# Fitting a helical minibinder to a TetR/AcrR regulator

A protein surface that mixes oily and charged side chains poses an awkward problem: a binder must cover the greasy parts without stranding charges away from water. This site on a Streptomyces TetR/AcrR family transcriptional regulator was such a surface, formed mostly by helices and fringed by loops.

The target sequence: MSRRDDIVAAAVDVFARHGFRQTSMDLVAQAAAVSRPALYQYFRNKHDLFTAVAARVTDQLVTAAQRARDAEGTLADRVYGVLLVKLDTAAGIAGTRFRQELIAQAGAMGLSPADDRLGDVLAQLLGGTATPEPRETASVLLAATVGIGQSEGGPDVLRRRLRRLVDLVIDGPAAARPPGAPTP

The starting binder, 65 residues long: SAERNRELAAMFLDDYRAFKKKYEEAVERGGGDSEEGKELKQLAENFRKAYLFFLKRYREAKAAE

Co-folded model of the target and the binder:
């Protein structure tokens, strides 16, 4: 991993703990164990750093979703796994009091949301099946998952709701590709 | 199947109503334009879209029977 990547990794944690407003370049330099001048060699300001942080978080979520898409199991198992990446992120970010501030900041900066890229992964999985309108279905499922993540109940309740959603949308094993099968 | 789509539509209608109520409560607190209020409104709209999507599928499946 490059020094730039190490700095970005440290910054992810700092933004999660302090939010956008209270994060400073000094705080990130401390967390990354680099000098301020060294930090400024890579990032011009906090907004520049936050852009890299948002990109890294998005890449991590997409990678996890791709692994869930390609995992062992039925189509329903794999769809559930992809949506669970989104549900766990919503629940995990809900554990930080800065979730809304960080999302609002990313939106204000025009940064690409992870949902577009997760939608692509999910639509690809659904597109190899008999599922009608796979792009629109993926979009609807992702939006519903965000809402489930903000619903009342503990993690087990929310996961059971997500599983029920998937089981209703995905017709039984006859509609699913075998696990590990190459996609067309 | 028509019944699966009907169940999905009903579920999302309930979710829409729940988040619409949460949004209305935020408005009563003067927070309709806050980040919380905007998010609740968007969540309610997402559930309304899901409801309409599966309601349409239900109607199409029923018409094909």

Nothing here was measured; every structure and every outcome was a computed prediction. Each candidate carried one substitution and was compared with the parent sequence, the best design up to that point.

## Along the binder's two contact helices

The first candidate was F19L, in helix 1. Put simply, it was predicted to stick to the target much less tightly. The binder's Phe19 had rested against the target's Gln150, whereas leucine found no lasting partner, and binder residues 4, 43 and 57 each lost a contact too. A broad ring may have offered reach that leucine lacked.

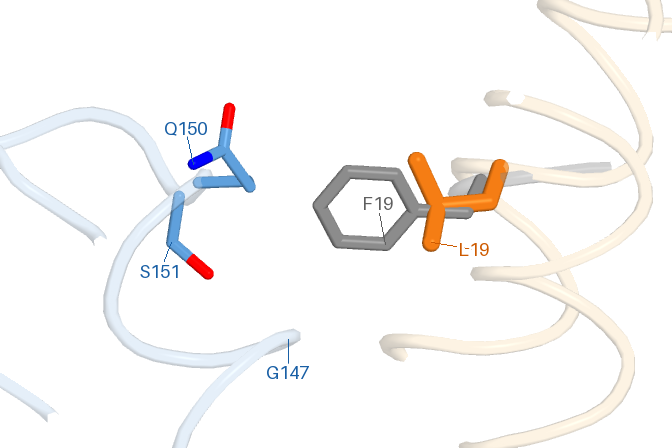
F19L beside the target's Gly147, Gln150 and Ser151, with the old side chain in gray, the new one in orange and target residues in blue. These views use one predicted model apiece and draw its polar contacts as dashes; only those that persist from model to model count as bonds in the text.

For R48L, in helix 2, the computed call was that binding went down. Neither side chain made a stable contact with the target, and the binder's Lys49 even gained a hydrogen bond to the target's Ser139. The contacts did not explain the decline.

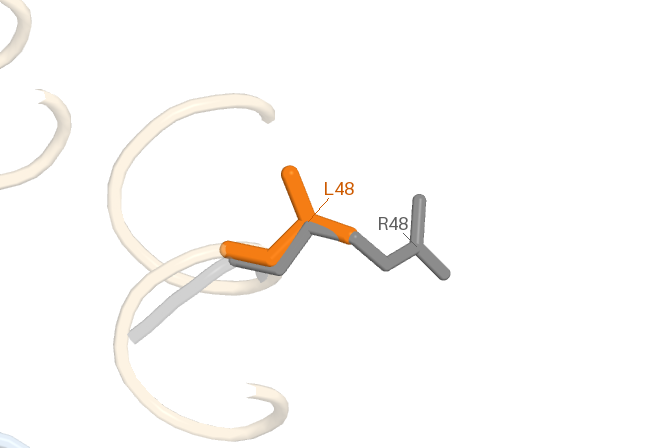
R48L, with no target residue close enough to be drawn.

## Helix 1 and the target's charged residues

Next came R4Y, which sharply lowered predicted binding. The binder's Arg4 had donated a hydrogen bond to the backbone of the target's Asp167 and formed a salt bridge with Asp171. Tyrosine instead leaned on the target's Gly172 and Pro173, apparently a poor trade for those polar links.

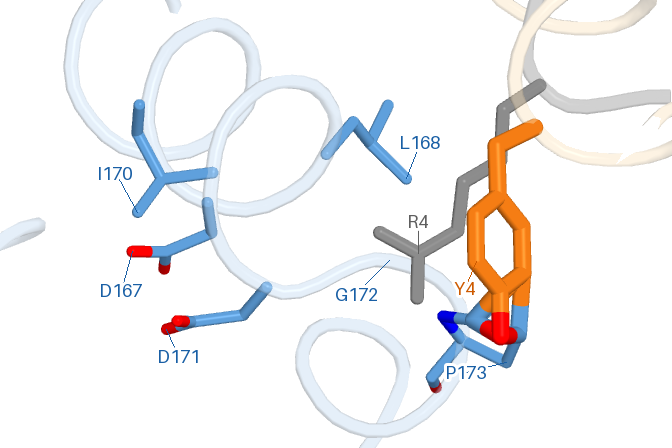
R4Y near the target's Asp167, Asp171, Gly172 and Pro173.

After D15A, the modelled binder held on far more loosely than the parent did. Its Asp15 had formed a salt bridge with the target's Arg161, which alanine's methyl group could not do. The variant could not be placed reliably on the target, suggesting that this charge pair helped fix the binder's position.

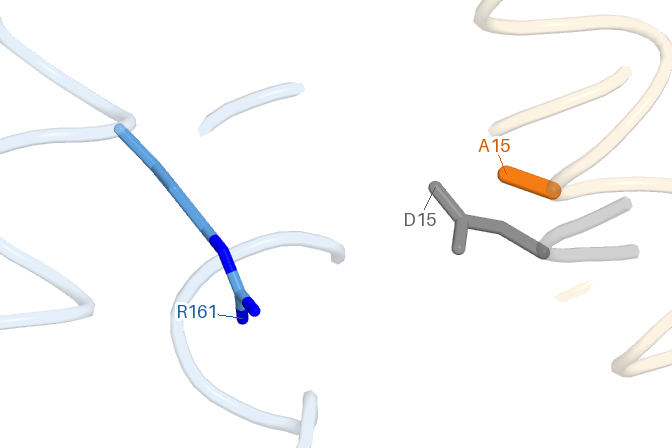
D15A opposite the target's Arg161.

R4L probably left the binder binding much less tightly, according to the prediction. Leucine had neither a charge for the target's Asp171 nor a side-chain donor for the Asp167 backbone, and no dependable binding arrangement emerged. Greasy bulk seemed no replacement for arginine's polar tip.

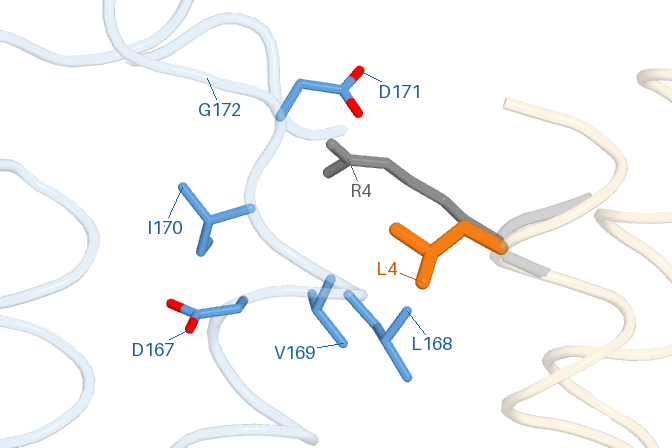
R4L, laid onto the parent's pose, near the target's Asp167, Leu168 and Asp171.

The predicted grip of the E7M variant loosened. The binder's Glu7 had done two jobs, pairing with the target's Arg164 and lying against Leu168; methionine did only the second. Binder residues 19 and 47 gained contacts while 4 and 54 lost some, but the missing salt bridge was the most direct candidate explanation.

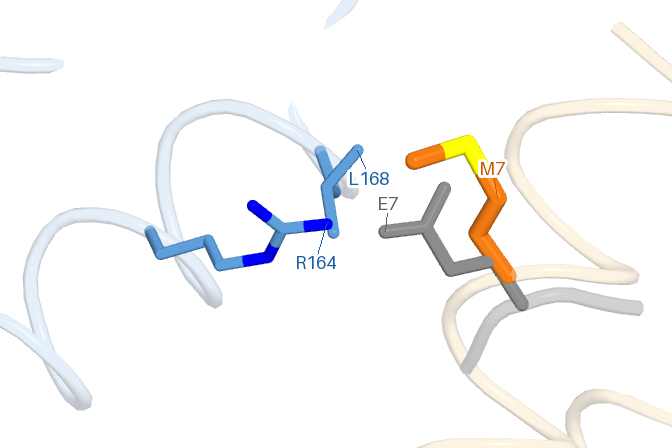
E7M beside the target's Arg164 and Leu168.

## The target helix from Val140 to Gln150

Put simply, A50D in helix 2 made the modelled binder stick far less tightly. Its Ala50 had only grazed the target's Val140, yet with aspartate there the complex had no trustworthy arrangement. Pushing a larger, charged group toward a nonpolar surface probably cost it water without supplying a partner.

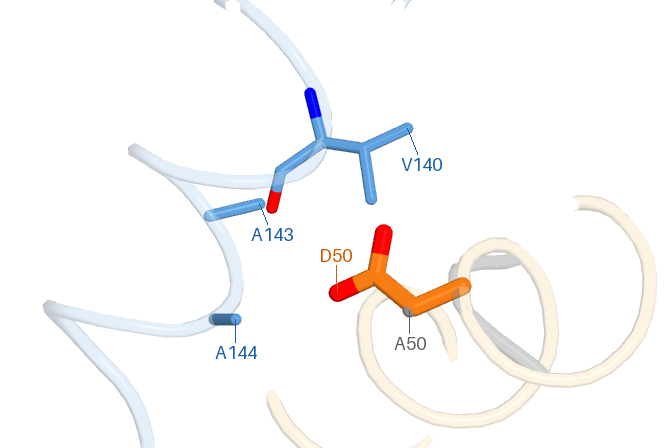
A50D, laid onto the parent's pose, facing the target's Val140, Ala143 and Ala144.

The prediction for F19H was that binding fell. Histidine just brushed the target's Gln150, where phenylalanine had sat snugly. The penalty was smaller than with leucine, consistent with a preference for a flat ring, ideally a large, nonpolar one.

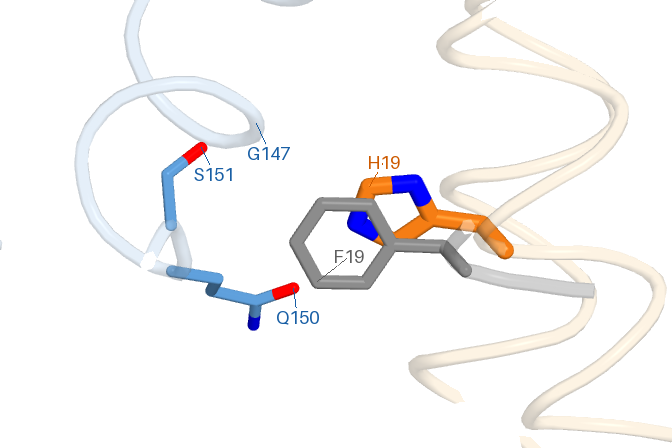
F19H near the target's Gly147, Gln150 and Ser151.

In helix 2, L43V raised predicted binding. The binder's Leu43 had touched the target's Val146 and Gln150; valine kept only Gln150, while the binder's Phe19 gained contact with the target's Ser151. The shorter side chain may have let the neighbouring surfaces settle together more comfortably. This candidate became the parent sequence.

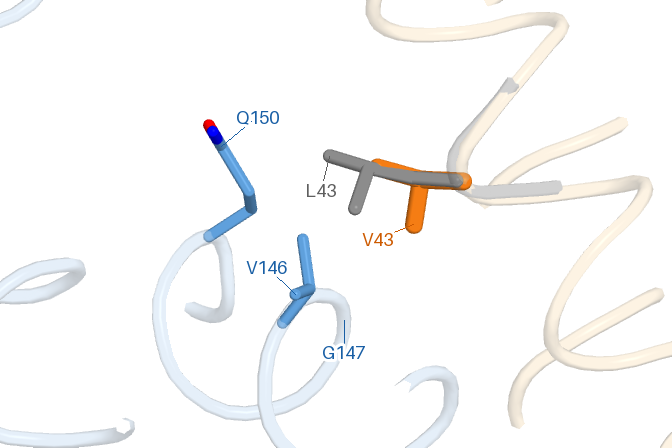
L43V against the target's Val146, Gly147 and Gln150.

## The loops and the nonpolar patch between them

After R4Y was tried on this new parent, the binder was expected to hold on more loosely. Here its Arg4 had touched the target's Asp171 without a salt bridge, but still hydrogen-bonded to the Asp167 backbone. Tyrosine again exchanged these contacts for Gly172 and Pro173, hinting that the backbone bond mattered in its own right.

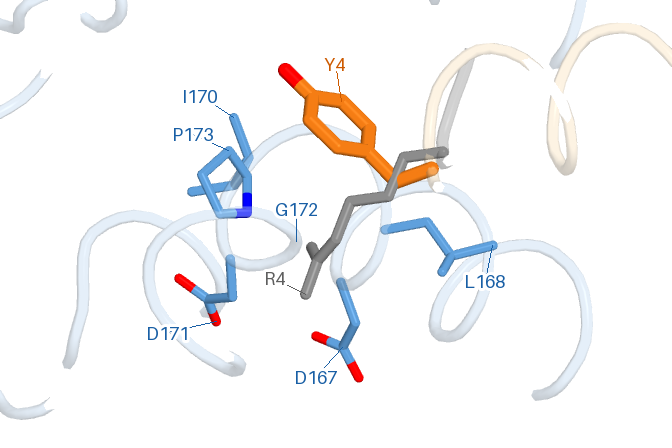
R4Y in the Val43 binder, near the target's Asp167, Asp171, Gly172 and Pro173.

F54M, in helix 2, probably weakened binding a great deal in the model. The binder's Phe54 had spanned the target's Val140 and Val169, while methionine held no consistent contact. Gains at binder residues 12, 47 and 56, including a salt bridge from Lys56 to the target's Glu133, did not compensate. The rigid ring likely filled this space better than a flexible chain.

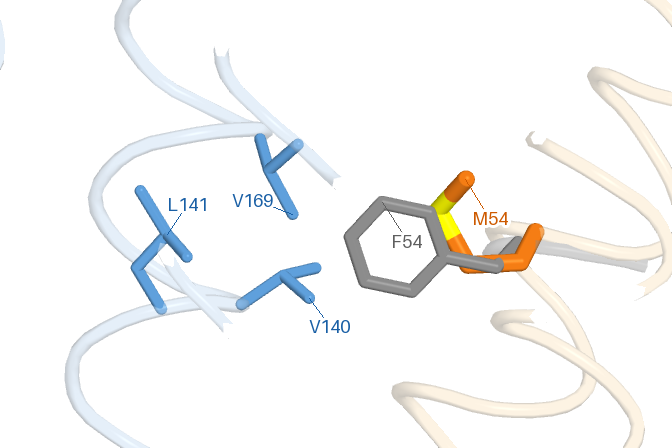
F54M beside the target's Val140, Leu141 and Val169.

With R57Y, also in helix 2, the computed grip loosened greatly. Like arginine, tyrosine lay against the target's Pro132, and it added a hydrogen bond to Glu133, but the binder's Phe54 lost touch with the target's Val140. These changes hardly explained so large a drop, though a positive, flexible side chain may have better suited this acidic loop.

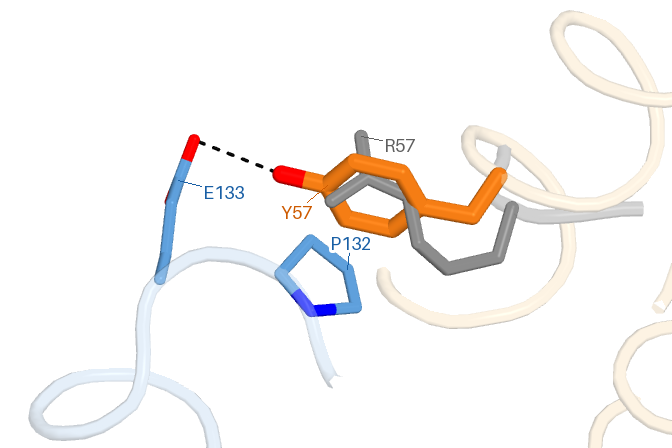
R57Y next to the target's Pro132 and Glu133.

## Around the target's Leu168 and Val140

Put simply, E7A was predicted to make the binder stick much less tightly. Alanine gave up both the salt bridge to the target's Arg164 and the contact with Leu168. Methionine, on the earlier parent, had kept the latter and suffered less, suggesting that glutamate's length and charge both counted.

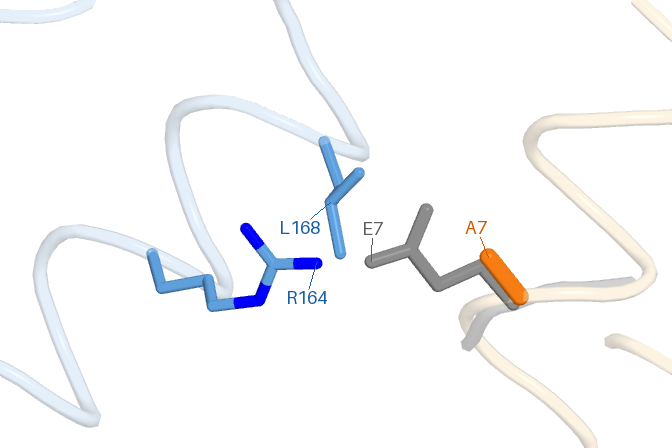
E7A opposite the target's Arg164 and Leu168.

The computed call for L8E, in helix 1, was that binding dropped steeply. The binder's Leu8 had nestled against the target's Leu168 and Val169, and the glutamate variant had no convincing docked position. Burying a carboxylate among those hydrocarbons was probably too costly.

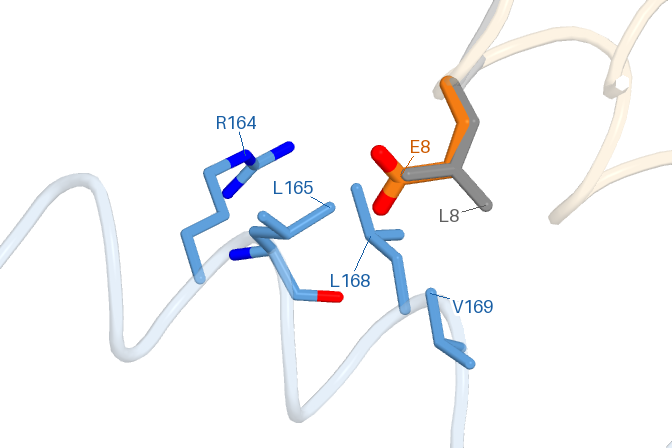
L8E, laid onto the parent's pose, near the target's Leu165, Leu168 and Val169.

Here R4E greatly lowered predicted binding. Glutamate lost arginine's hydrogen bond to the backbone of the target's Asp167 and only skimmed Asp171. Like the other replacements, it failed to reproduce that bond, and its negative charge was presumably unwelcome near two aspartates.

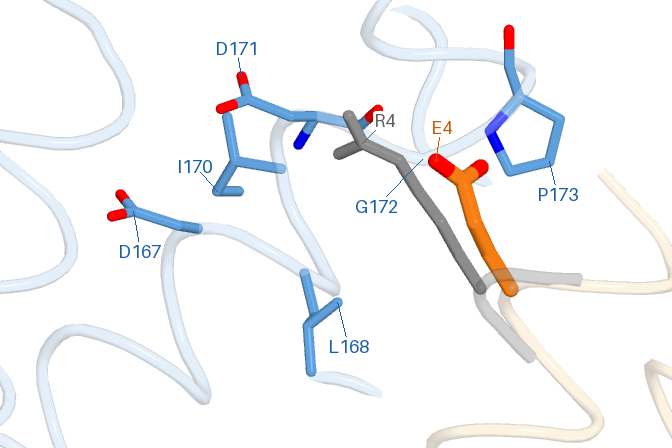
R4E near the target's Asp167 and Asp171.

After F53M, in helix 2, the modelled binder held on more tightly than the parent did. Methionine touched the same target residues as phenylalanine: Glu136, Thr137 and Val140. The binder's Phe47 gained contact with the target's Ala144, while Val43 lost Gln150 and Phe54 lost Val140. A flexible chain may have followed this partly polar surface better, though the contacts alone did not settle the cause. F53M was carried forward alongside L43V.

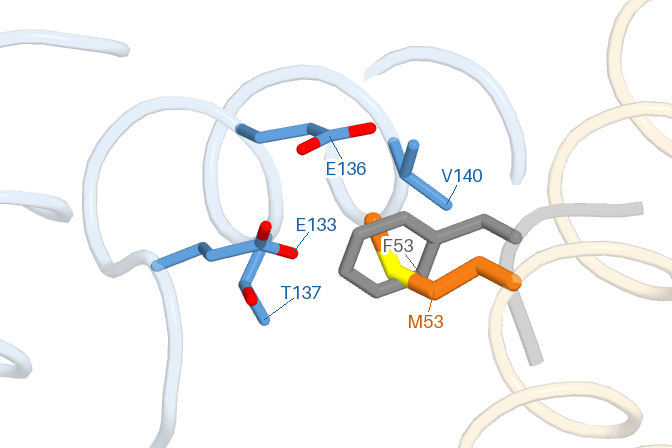
F53M beside the target's Glu136, Thr137 and Val140.

L8K probably left the binder binding far less tightly, by the model's estimate. In this parent, Leu8 had touched the target's Leu165, Leu168 and Val169; with lysine, no reliable complex emerged. Since glutamate had fared similarly, this patch appeared to reject charge of either sign.

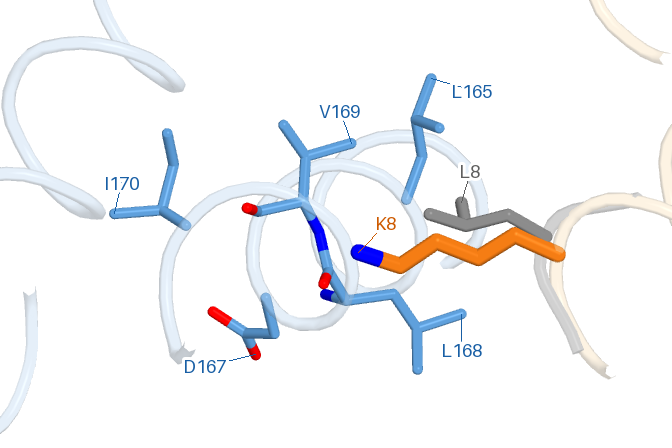
L8K, laid onto the parent's pose, near the target's Leu165, Leu168 and Val169.

## What this target wants from a binder

The best design combined L43V and F53M. It was predicted to bind far better than the starting binder, with a confidently modelled interface.

Its sequence: SAERNRELAAMFLDDYRAFKKKYEEAVERGGGDSEEGKELKQVAENFRKAYLMFLKRYREAKAAE

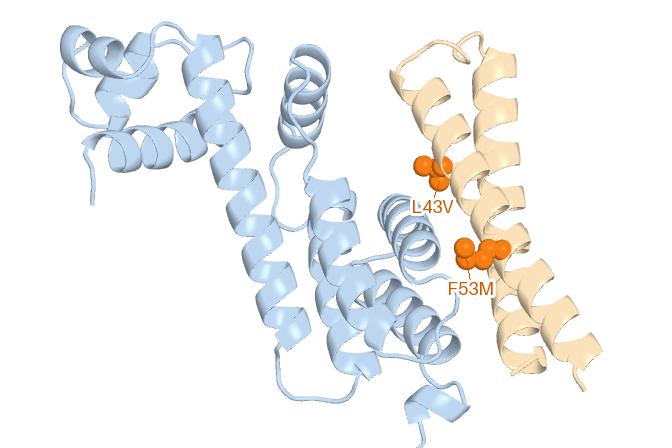
The final complex, with the target in pale blue, the binder in pale orange and the side chains that differ from the start as orange spheres.

The predictions favored a nonpolar core. Binder position 8 suited leucine against the target's Leu165, Leu168 and Val169, while positions 19 and 54 suited phenylalanine against Gln150 and Val169, respectively. The binder's Phe12 and Phe47 also lay against the target around Ala144, though neither was varied. Bigger was not always better: valine was preferred to leucine at 43, and methionine to phenylalanine at 53.

Around that core, the predictions favored complementary polar groups. The binder's Glu7 and Asp15 paired with the target's Arg164 and Arg161. Its Arg4 donated a hydrogen bond to the target backbone, at Leu168 in the final model, and its Arg57 ended up engaging the target's Pro132, Glu133 and Thr137.

The changes they disfavored were charge at binder position 8, aspartate in place of Ala50, loss of the rings at 19 and 54, and removal of those four charged side chains. Even replacing Arg48 with leucine, away from any stable target contact, carried a predicted cost.